Substitutions in a nanobody against a Nitrosopumilus response regulator receiver protein

The target was a response regulator receiver protein from Nitrosopumilus: MGLTVQTCIIVDDDVQITELFSELMSLQGLTVLATGHNGLDAIKLYEKHNPDVVFLDVEMPKLNGIQALKEIKEIDSSANVVIVTGSTSGDIEKQLKENGVTEIVYKPFDIKKIGKIIESLNDTVSIYQ

The starting nanobody, numbered sequentially along the chain, was: QVQLVESGGGVVQPGRSLRLSCAASGFTFRRYVSGWYRQAPGKQRELVASIRSFRGRTYYADSVKGRFTISRDNSKNTMYLQMNSLKPEDTAVYYCAKGTRYGFRIVFDVWGQGTQVTVSS

Co-folded model of the target and the binder:
């Protein structure tokens, strides 16, 4: 399997969340290449680091997570973007899906949820005929 | 329309080299995962090599590591497979393919017609 997820960036305006999530990703065997705190950071870090997956909050200053998702997909239409959010609005979910989100994870989460997400990311390549 | 066209196949002796090309129209290789698959008679298609979008990270099947090199030229929108030290077991129809992300999955959903590579004495 040549498209195994090994690296990530984490973007959330709450430093405590980026620190906690970084520890969780490291426990799952991912390398956290960088963390950011707003949507503009997400775009810059994506271009700089070419991570296998972006973990991205919705509610952030300067540029929100929906807009950041859209911009990252313009750079790389196959980008693997996982939204991590406390919000459960149907309108937000619709916008995320319309912009090609890989998965939406709701806070609070635990290590078992994270493990399942990583497993799903690692089973991503298939042949379609 | 999205289209992939392979070229460069042929008949060669063991130990020789071939270079396959895949020209794309209707999309850009820079934005999508792409790869080379092969299918020998009576076998299923297998991934030979792939190249990720954006910065072009590569993957190789164990059977071709060190012998094959995937690359692309984004200015020409063309993907390549350099095949060195060819063996009879490399004989197959080679296909280039474009990958599209659907949720957690990358699905190779657009394919070229294929080009035959035959390695025999």
């Amino acid at each position: 399997m040549g498209l195994t997820v090994q690296t990530c960036i984490i973007v959330d305006d709450d430093v405590q969340i980026t620190e906690l999530f970084s520890e969780l990703m490291s426990l799952q065997g991912l390398t956290v290449l960088a963390t950011g705190h707003n949507g503009l950071d997400a775009i810059k870090l994506y271009e700089k680091h070419n991570p296998d997956v972006v973990f991205l909050d919705v509610e952030m200053p300067k540029l929100n997570g929906i807009q950041a998702l859209k911009e990252i997909k313009e750079i790389d239409s196959s980008a693997n973007v996982v939204i991590v959010t406390g919000s459960t609005s149907g309108d937000i979910e619709k916008q995320l899906k319309e912009n090609g989100v890989t998965e939406i994870v709701y806070k609070p989460f635990d290590i078992k949820k994270i493990g399942k997400i990583i497993e799903s990311l690692n089973d991503t390549v298939s042949i379609y005929q | 329309q999205v289209q992939l066209v392979e070229s460069g196949g042929g008949v060669v002796q063991p130990g020789r080299s071939l270079r396959l090309s895949c020209a794309a129209s209707g999309f850009t290789f820079r934005r999508y995962v792409s790869g080379w698959y092969r299918q020998a008679p009576g076998k299923q298609r297998e991934l030979v090599a792939s190249i990720r979008s954006f910065r072009g990270r590569t993957y190789y099947a164990d059977s071709v590591k060190g012998r094959f090199t995937i690359s692309r030229d984004n200015s020409k929108n063309t993907m390549y497979l350099q095949m060195n030290s060819l063996k009879p077991e490399d004989t197959a129809v080679y296909y280039c393919a474009k990958g599209t992300r659907y949720g957690f999955r990358i699905v190779f959903d657009v394919w070229g017609q294929g080009t035959q590579v035959t390695v025999s004495s």

All structures, and all judgments of whether a change strengthened, weakened or preserved binding, were computed rather than measured.

The first mutant carried lysine in place of Arg55 and tyrosine in place of Phe104, and was predicted to bind better than the starting nanobody. In CDR3, Tyr104 kept the phenylalanine's packing against target Thr102, Glu103, Ser120 and Leu121 and added a hydrogen bond to Glu103, as its hydroxyl allows. In CDR2, Lys55 retained a hydrogen bond to the backbone of target Glu47 and added one to that of Lys48. Either could have contributed, and both entered the working design.

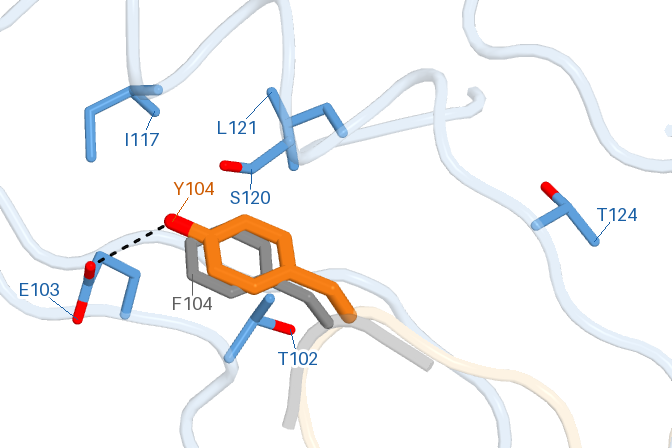
Tyrosine (orange) in place of Phe104 (gray), with target residues including Thr102, Glu103, Ser120 and Leu121 in blue. Each close-up shows one of several predicted models, with close polar atoms joined by dashes; the description keeps to bonds found in a majority of the models.

With leucine in place of Phe54, lysine in place of Arg57, histidine in place of Arg101 and tyrosine in place of Phe108, predicted affinity decreased sharply. The mutant could not be placed reliably on the target. Previously, Arg57 had formed a salt bridge with target Asp52, and Arg101 had lain against target Ser78 and Asn80. Disturbing either may have been costly, and the working design stayed unchanged.

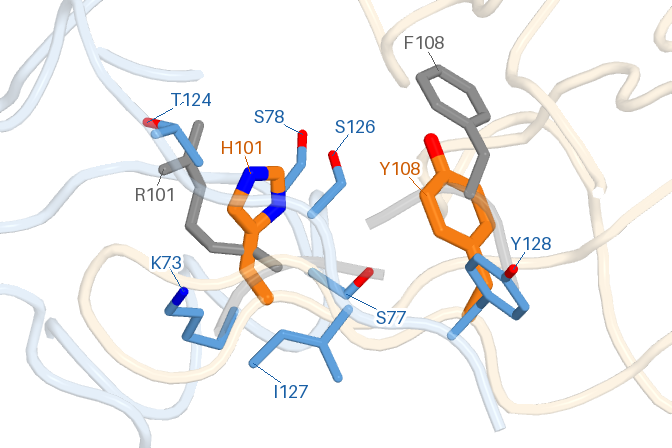
Histidine in place of Arg101 and tyrosine in place of Phe108, with target Lys73, Ser77, Ser78 and Ser126 to Tyr128.

The mutant with leucine in place of Tyr32 and serine in place of Arg101 was dropped as a far weaker predicted binder. It yielded no dependable model of the complex. Tyr32 in CDR1 had rested on target Ser77, while Arg101 in CDR3 had hydrogen-bonded to the backbone of target Ser78. Serine was probably too short to do the same, although its effect was not isolated.

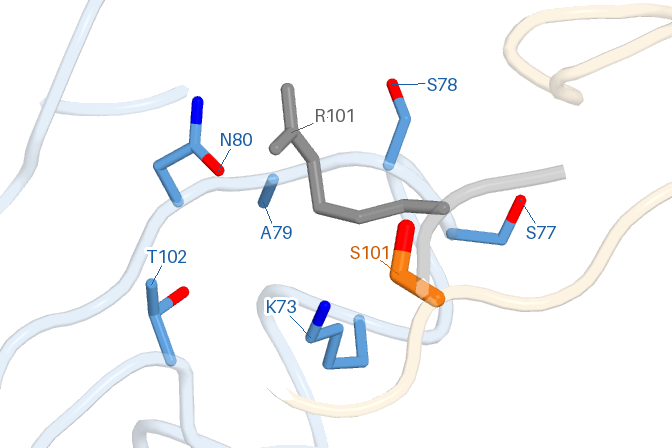
Serine in place of Arg101, with target Lys73, Ser77, Ser78 and Asn80.

When the binder received arginine in place of Ser53, glycine in place of Tyr104, leucine in place of Ile106 and proline in place of Asp109, predicted binding fell steeply. The binding mode became uncertain. The set removed the serine that bonded to target Asp76 and the ring that covered target Ser120 and Leu121, and glycine and proline may also have reshaped CDR3. None was retained.

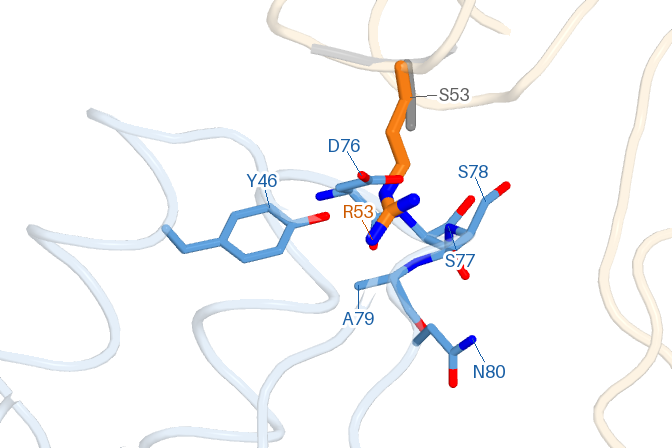
Arginine in place of Ser53, overlaid on the working design's pose, with target Tyr46 and Asp76 to Asn80.

Once it had glycine in place of Ser53, isoleucine in place of Phe54 and glutamine in place of Thr100, the binder was expected to grip more tightly than the working design. Gly53 gave up the hydrogen bond to target Asp76, and Ile54 stayed against target Glu47. Unlike the threonine, Gln100 reached target Ser77, and neighboring Arg101 gained a backbone-to-backbone hydrogen bond with that serine. A closer CDR3 fit may have outweighed the losses in CDR2. All three were carried forward.

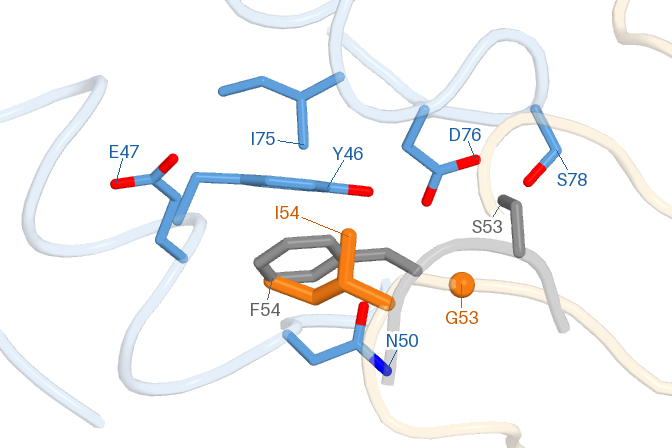
Isoleucine in place of Phe54 and glycine in place of Ser53, with target Tyr46, Glu47, Asn50, Ile75, Asp76 and Ser78.

Asparagine in place of Tyr104 was examined next, and the prediction was reduced binding. The small amide only grazed target Thr102 and Thr124, losing the tyrosine's packing and its bond to target Glu103. This patch, where strand meets helix, appeared to need a broad side chain, so tyrosine stayed.

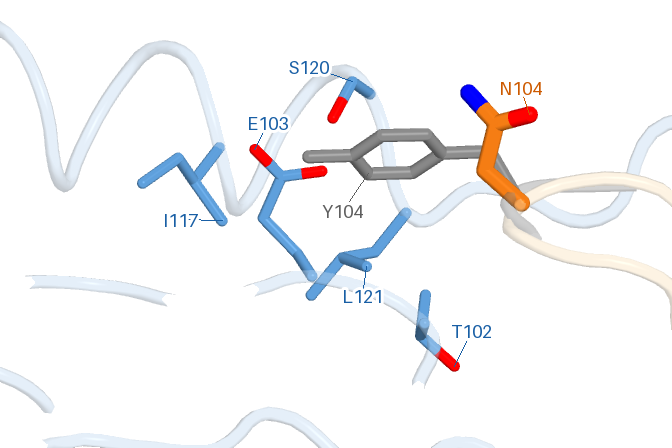
Asparagine in place of Tyr104, with target Thr102, Glu103, Ile117, Ser120 and Leu121.

With isoleucine in place of Thr28, valine in place of Arg52, histidine in place of Arg57 and isoleucine in place of Val107, computed affinity increased. The binder shifted on the target. Val52 exchanged a salt bridge with target Asp123 for nonpolar contact with Leu3, and His57 held target Asp52 by a hydrogen bond instead of a salt bridge. Binder Leu47 and Ser50 newly engaged target Tyr128, while neither new isoleucine made steady contact. The new packing plausibly compensated for the lost charge pairs, and all four joined the working design.

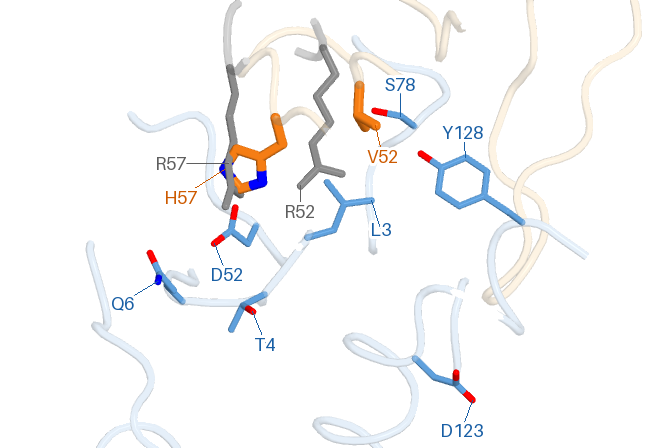
Valine in place of Arg52 and histidine in place of Arg57, with target Leu3, Asp52, Asp123 and Tyr128.

Methionine in place of Ser34 was kept, since it improved predicted binding. Neither side chain at this CDR1 position touched the target consistently, so direct contact did not explain the gain. The effect may have been indirect, as binder Arg31 gained a hydrogen bond to the backbone of target Glu74, and the Gly53 backbone gained one to target Ser78.

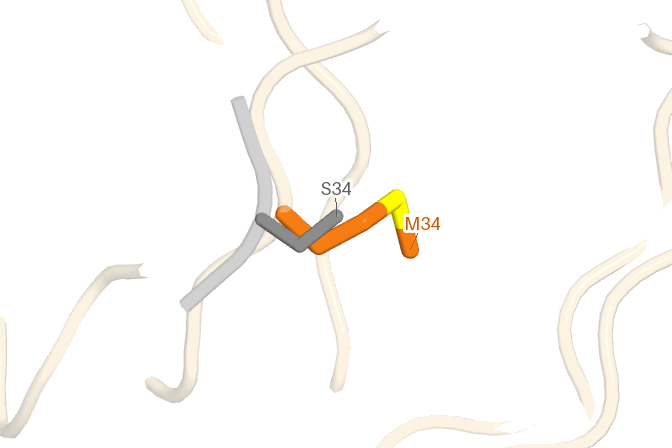
Methionine in place of Ser34, with no target residue near enough to be drawn.

When the binder was given lysine in place of Val52, serine in place of Gly53, arginine in place of His57 and phenylalanine in place of Tyr104, modelled binding went down. In a shifted pose, Ser53 bonded to target Asp76 and Arg57 paired with target Asp52. However, Lys52 lost most of the valine's contact with target Leu3, and Phe104 lacked the hydroxyl for target Glu103. These losses may have dominated, and the set was not adopted.

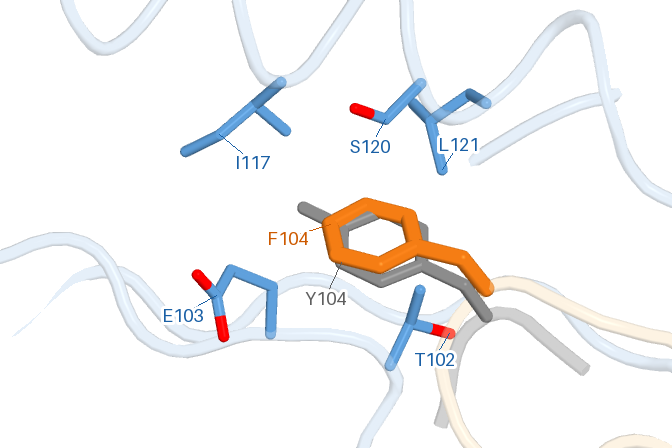
Phenylalanine in place of Tyr104, with target Thr102, Glu103, Ile117, Ser120 and Leu121.

Once tyrosine stood in place of Arg105, the predicted grip was far looser than that of the working design. This CDR3 arginine had lain against the target's terminal Gln129 and bonded to its backbone. Tyrosine settled on target Val125 instead, the binder moved, and its Leu47 and Ser50 lost contacts with target Tyr128. A rigid ring seemed a poor match for the end of the target chain, and arginine remained.

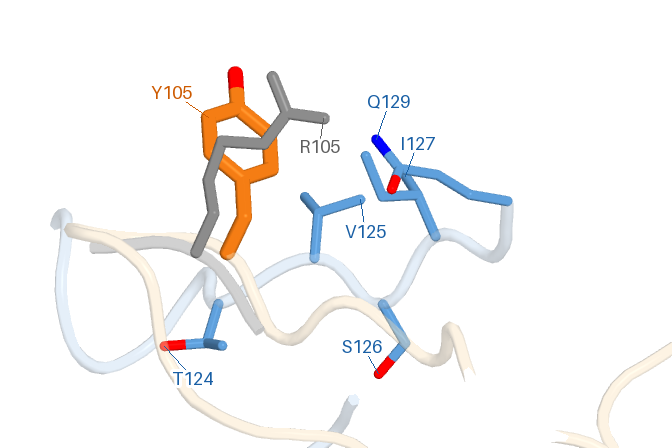
Tyrosine in place of Arg105, with target Thr124 to Ile127 and Gln129.

Tryptophan in place of Arg101 was then assessed and was predicted to reduce binding severely. No credible bound arrangement emerged. The arginine had stretched along target Ser78 and Asn80, hydrogen-bonding to both, while its backbone bonded to target Lys73 and Ser77. A bulky indole presumably could not reproduce this polar network, and it was rejected.

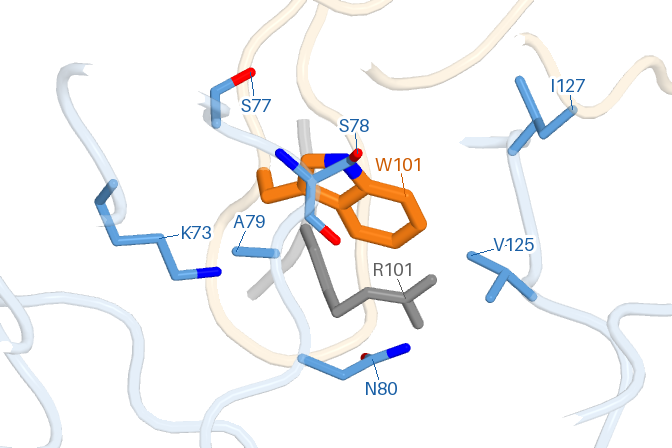
Tryptophan in place of Arg101, with target Lys73, Ser77 to Asn80, Val125 and Ile127.

With glutamate in place of Gly53, leucine in place of both Ile54 and Tyr104, and lysine in place of Arg105, predicted affinity decreased greatly. Positions 53 and 54 lost their backbone hydrogen bonds to target Ser78 and Asp76, respectively. Leu104 kept some packing but lost target Thr102 and the bond to Glu103. New bonds from Lys105 to target Ser126 apparently did not compensate, and the working design stood.

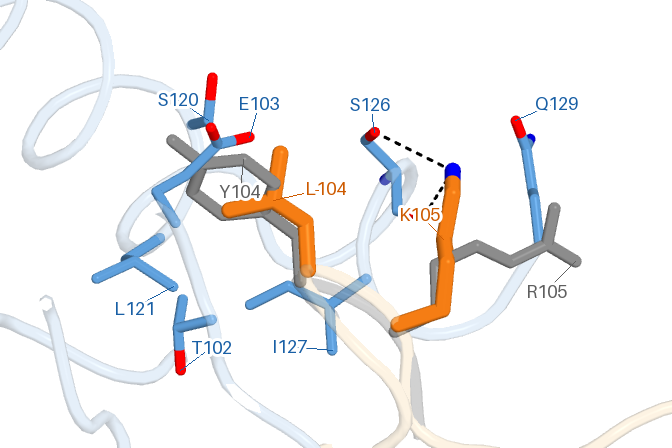
Leucine in place of Tyr104 and lysine in place of Arg105, with target Thr102, Glu103, Ser120, Leu121, Ser126, Ile127 and Gln129.

The mutant with tyrosine in place of Phe108 was discarded because it was modelled to bind much worse. The CDR3 phenylalanine had packed against target Tyr128, whereas tyrosine merely brushed that residue and its neighbors. Binder Val52 also lost contact with target Leu3. An added hydroxyl, which had found a partner at position 104, seemed to find none here and may have displaced the ring.

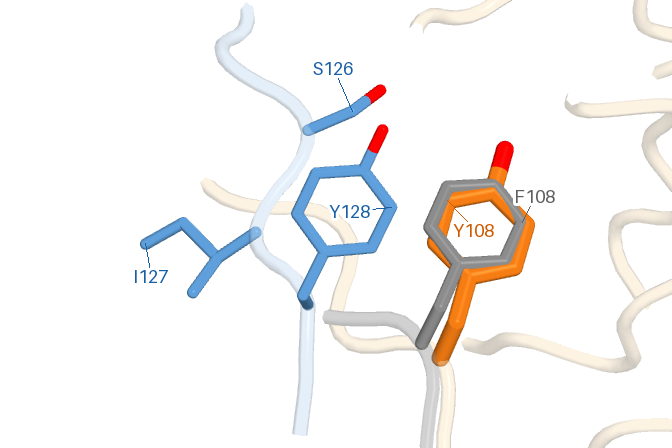
Tyrosine in place of Phe108, with target Ser126, Ile127 and Tyr128.

When tyrosine was put in place of Arg31, computed binding dropped markedly. The CDR1 backbone still bonded to target Ser77, but the side chain left target Glu74 for Ile75 and lost its hydrogen bond. A long, positive donor probably suited this acidic helix end better than a ring, so arginine was retained.

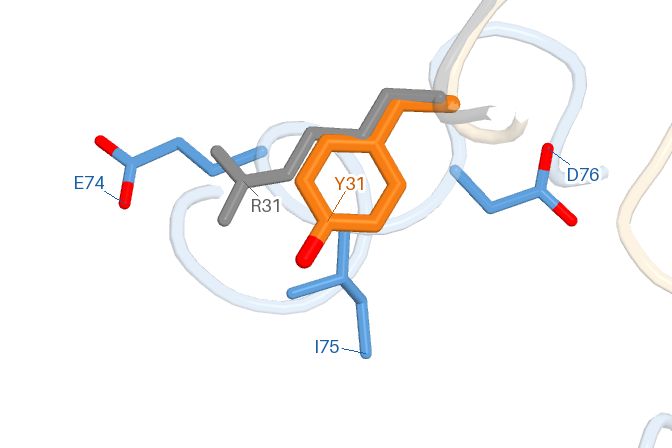
Tyrosine in place of Arg31, with target Glu74, Ile75 and Asp76.

Once arginine was introduced alone in place of His57, the binder was predicted to hold the target more tightly than the working design did. Histidine had bonded only to the backbone of target Gly2. Arginine lay across target Gly2 and Leu3, bonded to the Leu3 backbone and restored the salt bridge with Asp52, consistent with its greater reach and positive charge. This reversion was kept. It suggested that the earlier gain with histidine, and the earlier loss with arginine, had come from the accompanying substitutions.

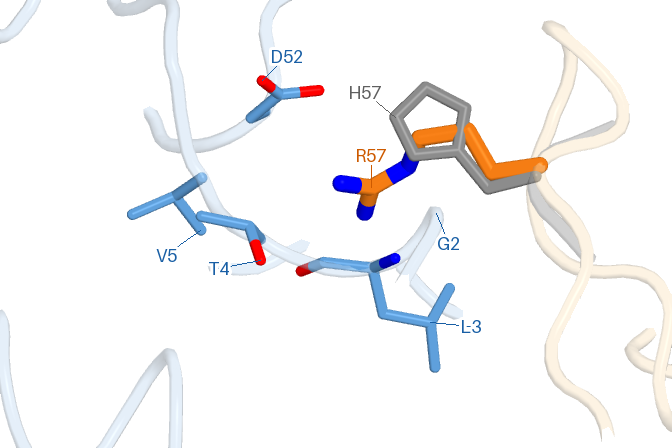
Arginine in place of His57, with target Gly2 to Val5 and Asp52.

A mutant combining leucine in place of Ile54, glutamate in place of Gln100, tyrosine in place of Arg101 and histidine in place of Arg105 gave a prediction of greatly reduced binding. Its position on the target was unresolved, as with every other replacement of Arg101. Loss of that residue's bonds to target Ser78 and Asn80 was a likely cause, though the other substitutions could have contributed. None was carried forward.

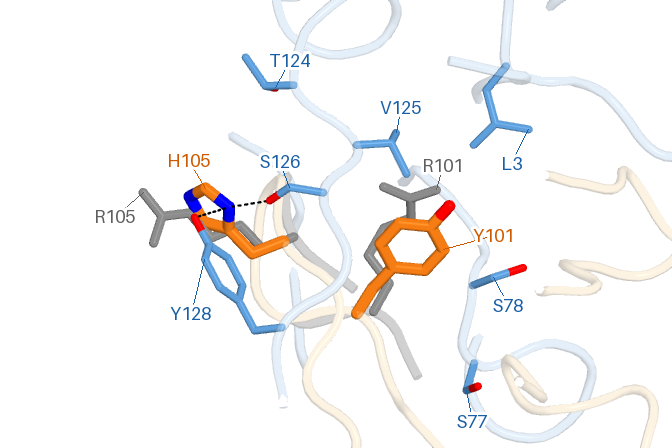
Tyrosine in place of Arg101 and histidine in place of Arg105, with target Ser77, Ser78, Thr124 to Ser126 and Tyr128.

With alanine in place of Tyr59, predicted affinity decreased. The CDR2 tyrosine had spanned target Leu3, Thr124 and Tyr128, whereas alanine touched only target Met1. Binder Leu47 and Ser50 also lost target Tyr128, suggesting that the ring helped organize a cluster involving both ends of the target chain. Tyrosine was retained.

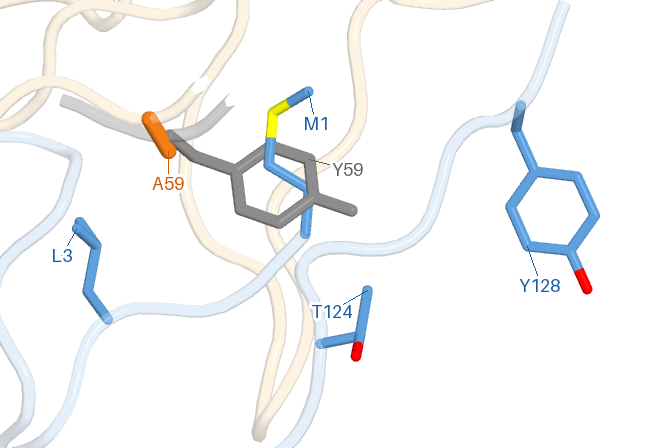
Alanine in place of Tyr59, with target Met1, Leu3, Thr124 and Tyr128.

The best design overall was the working design reached when Arg57 was restored. It differed from the start by Ile28, Met34, Val52, Gly53, Ile54, Lys55, Gln100, Tyr104 and Ile107, had a confidently modelled interface, and was predicted to bind far better than the starting nanobody.

Its sequence was: QVQLVESGGGVVQPGRSLRLSCAASGFIFRRYVMGWYRQAPGKQRELVASIVGIKGRTYYADSVKGRFTISRDNSKNTMYLQMNSLKPEDTAVYYCAKGQRYGYRIIFDVWGQGTQVTVSS

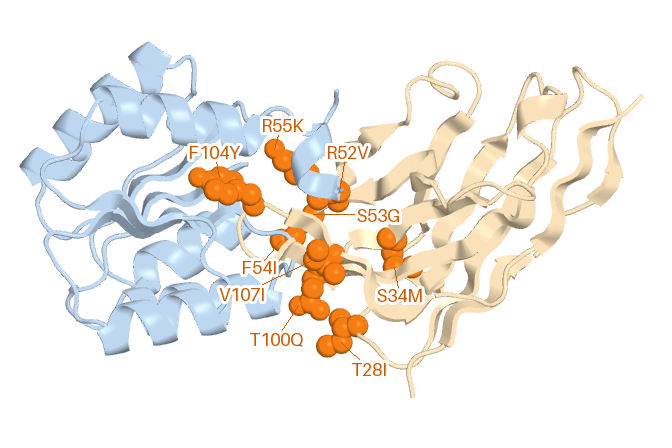
The final complex, with the target in pale blue, the binder in pale orange and side chains that differ from the start as orange spheres.

The predictions favored long, positive hydrogen-bond donors on the target's polar surface: binder Arg101 at target Ser78 and Asn80, Arg31 at target Glu74, and Arg57 and Lys55 at target Asp52. They also favored aromatic rings at specific sites, with binder Tyr104 over target Thr102, Glu103, Ser120 and Leu121, Tyr59 between target Leu3 and Tyr128, and Phe108 against target Tyr128. Binder Val52, Gly53, Ile54 and Gln100 were supported only in combinations, while Met34 helped without steady target contact. The models argued against replacing Arg101, putting tyrosine at binder positions 31, 105 or 108, and trading the rings at 59 or 104 for small side chains.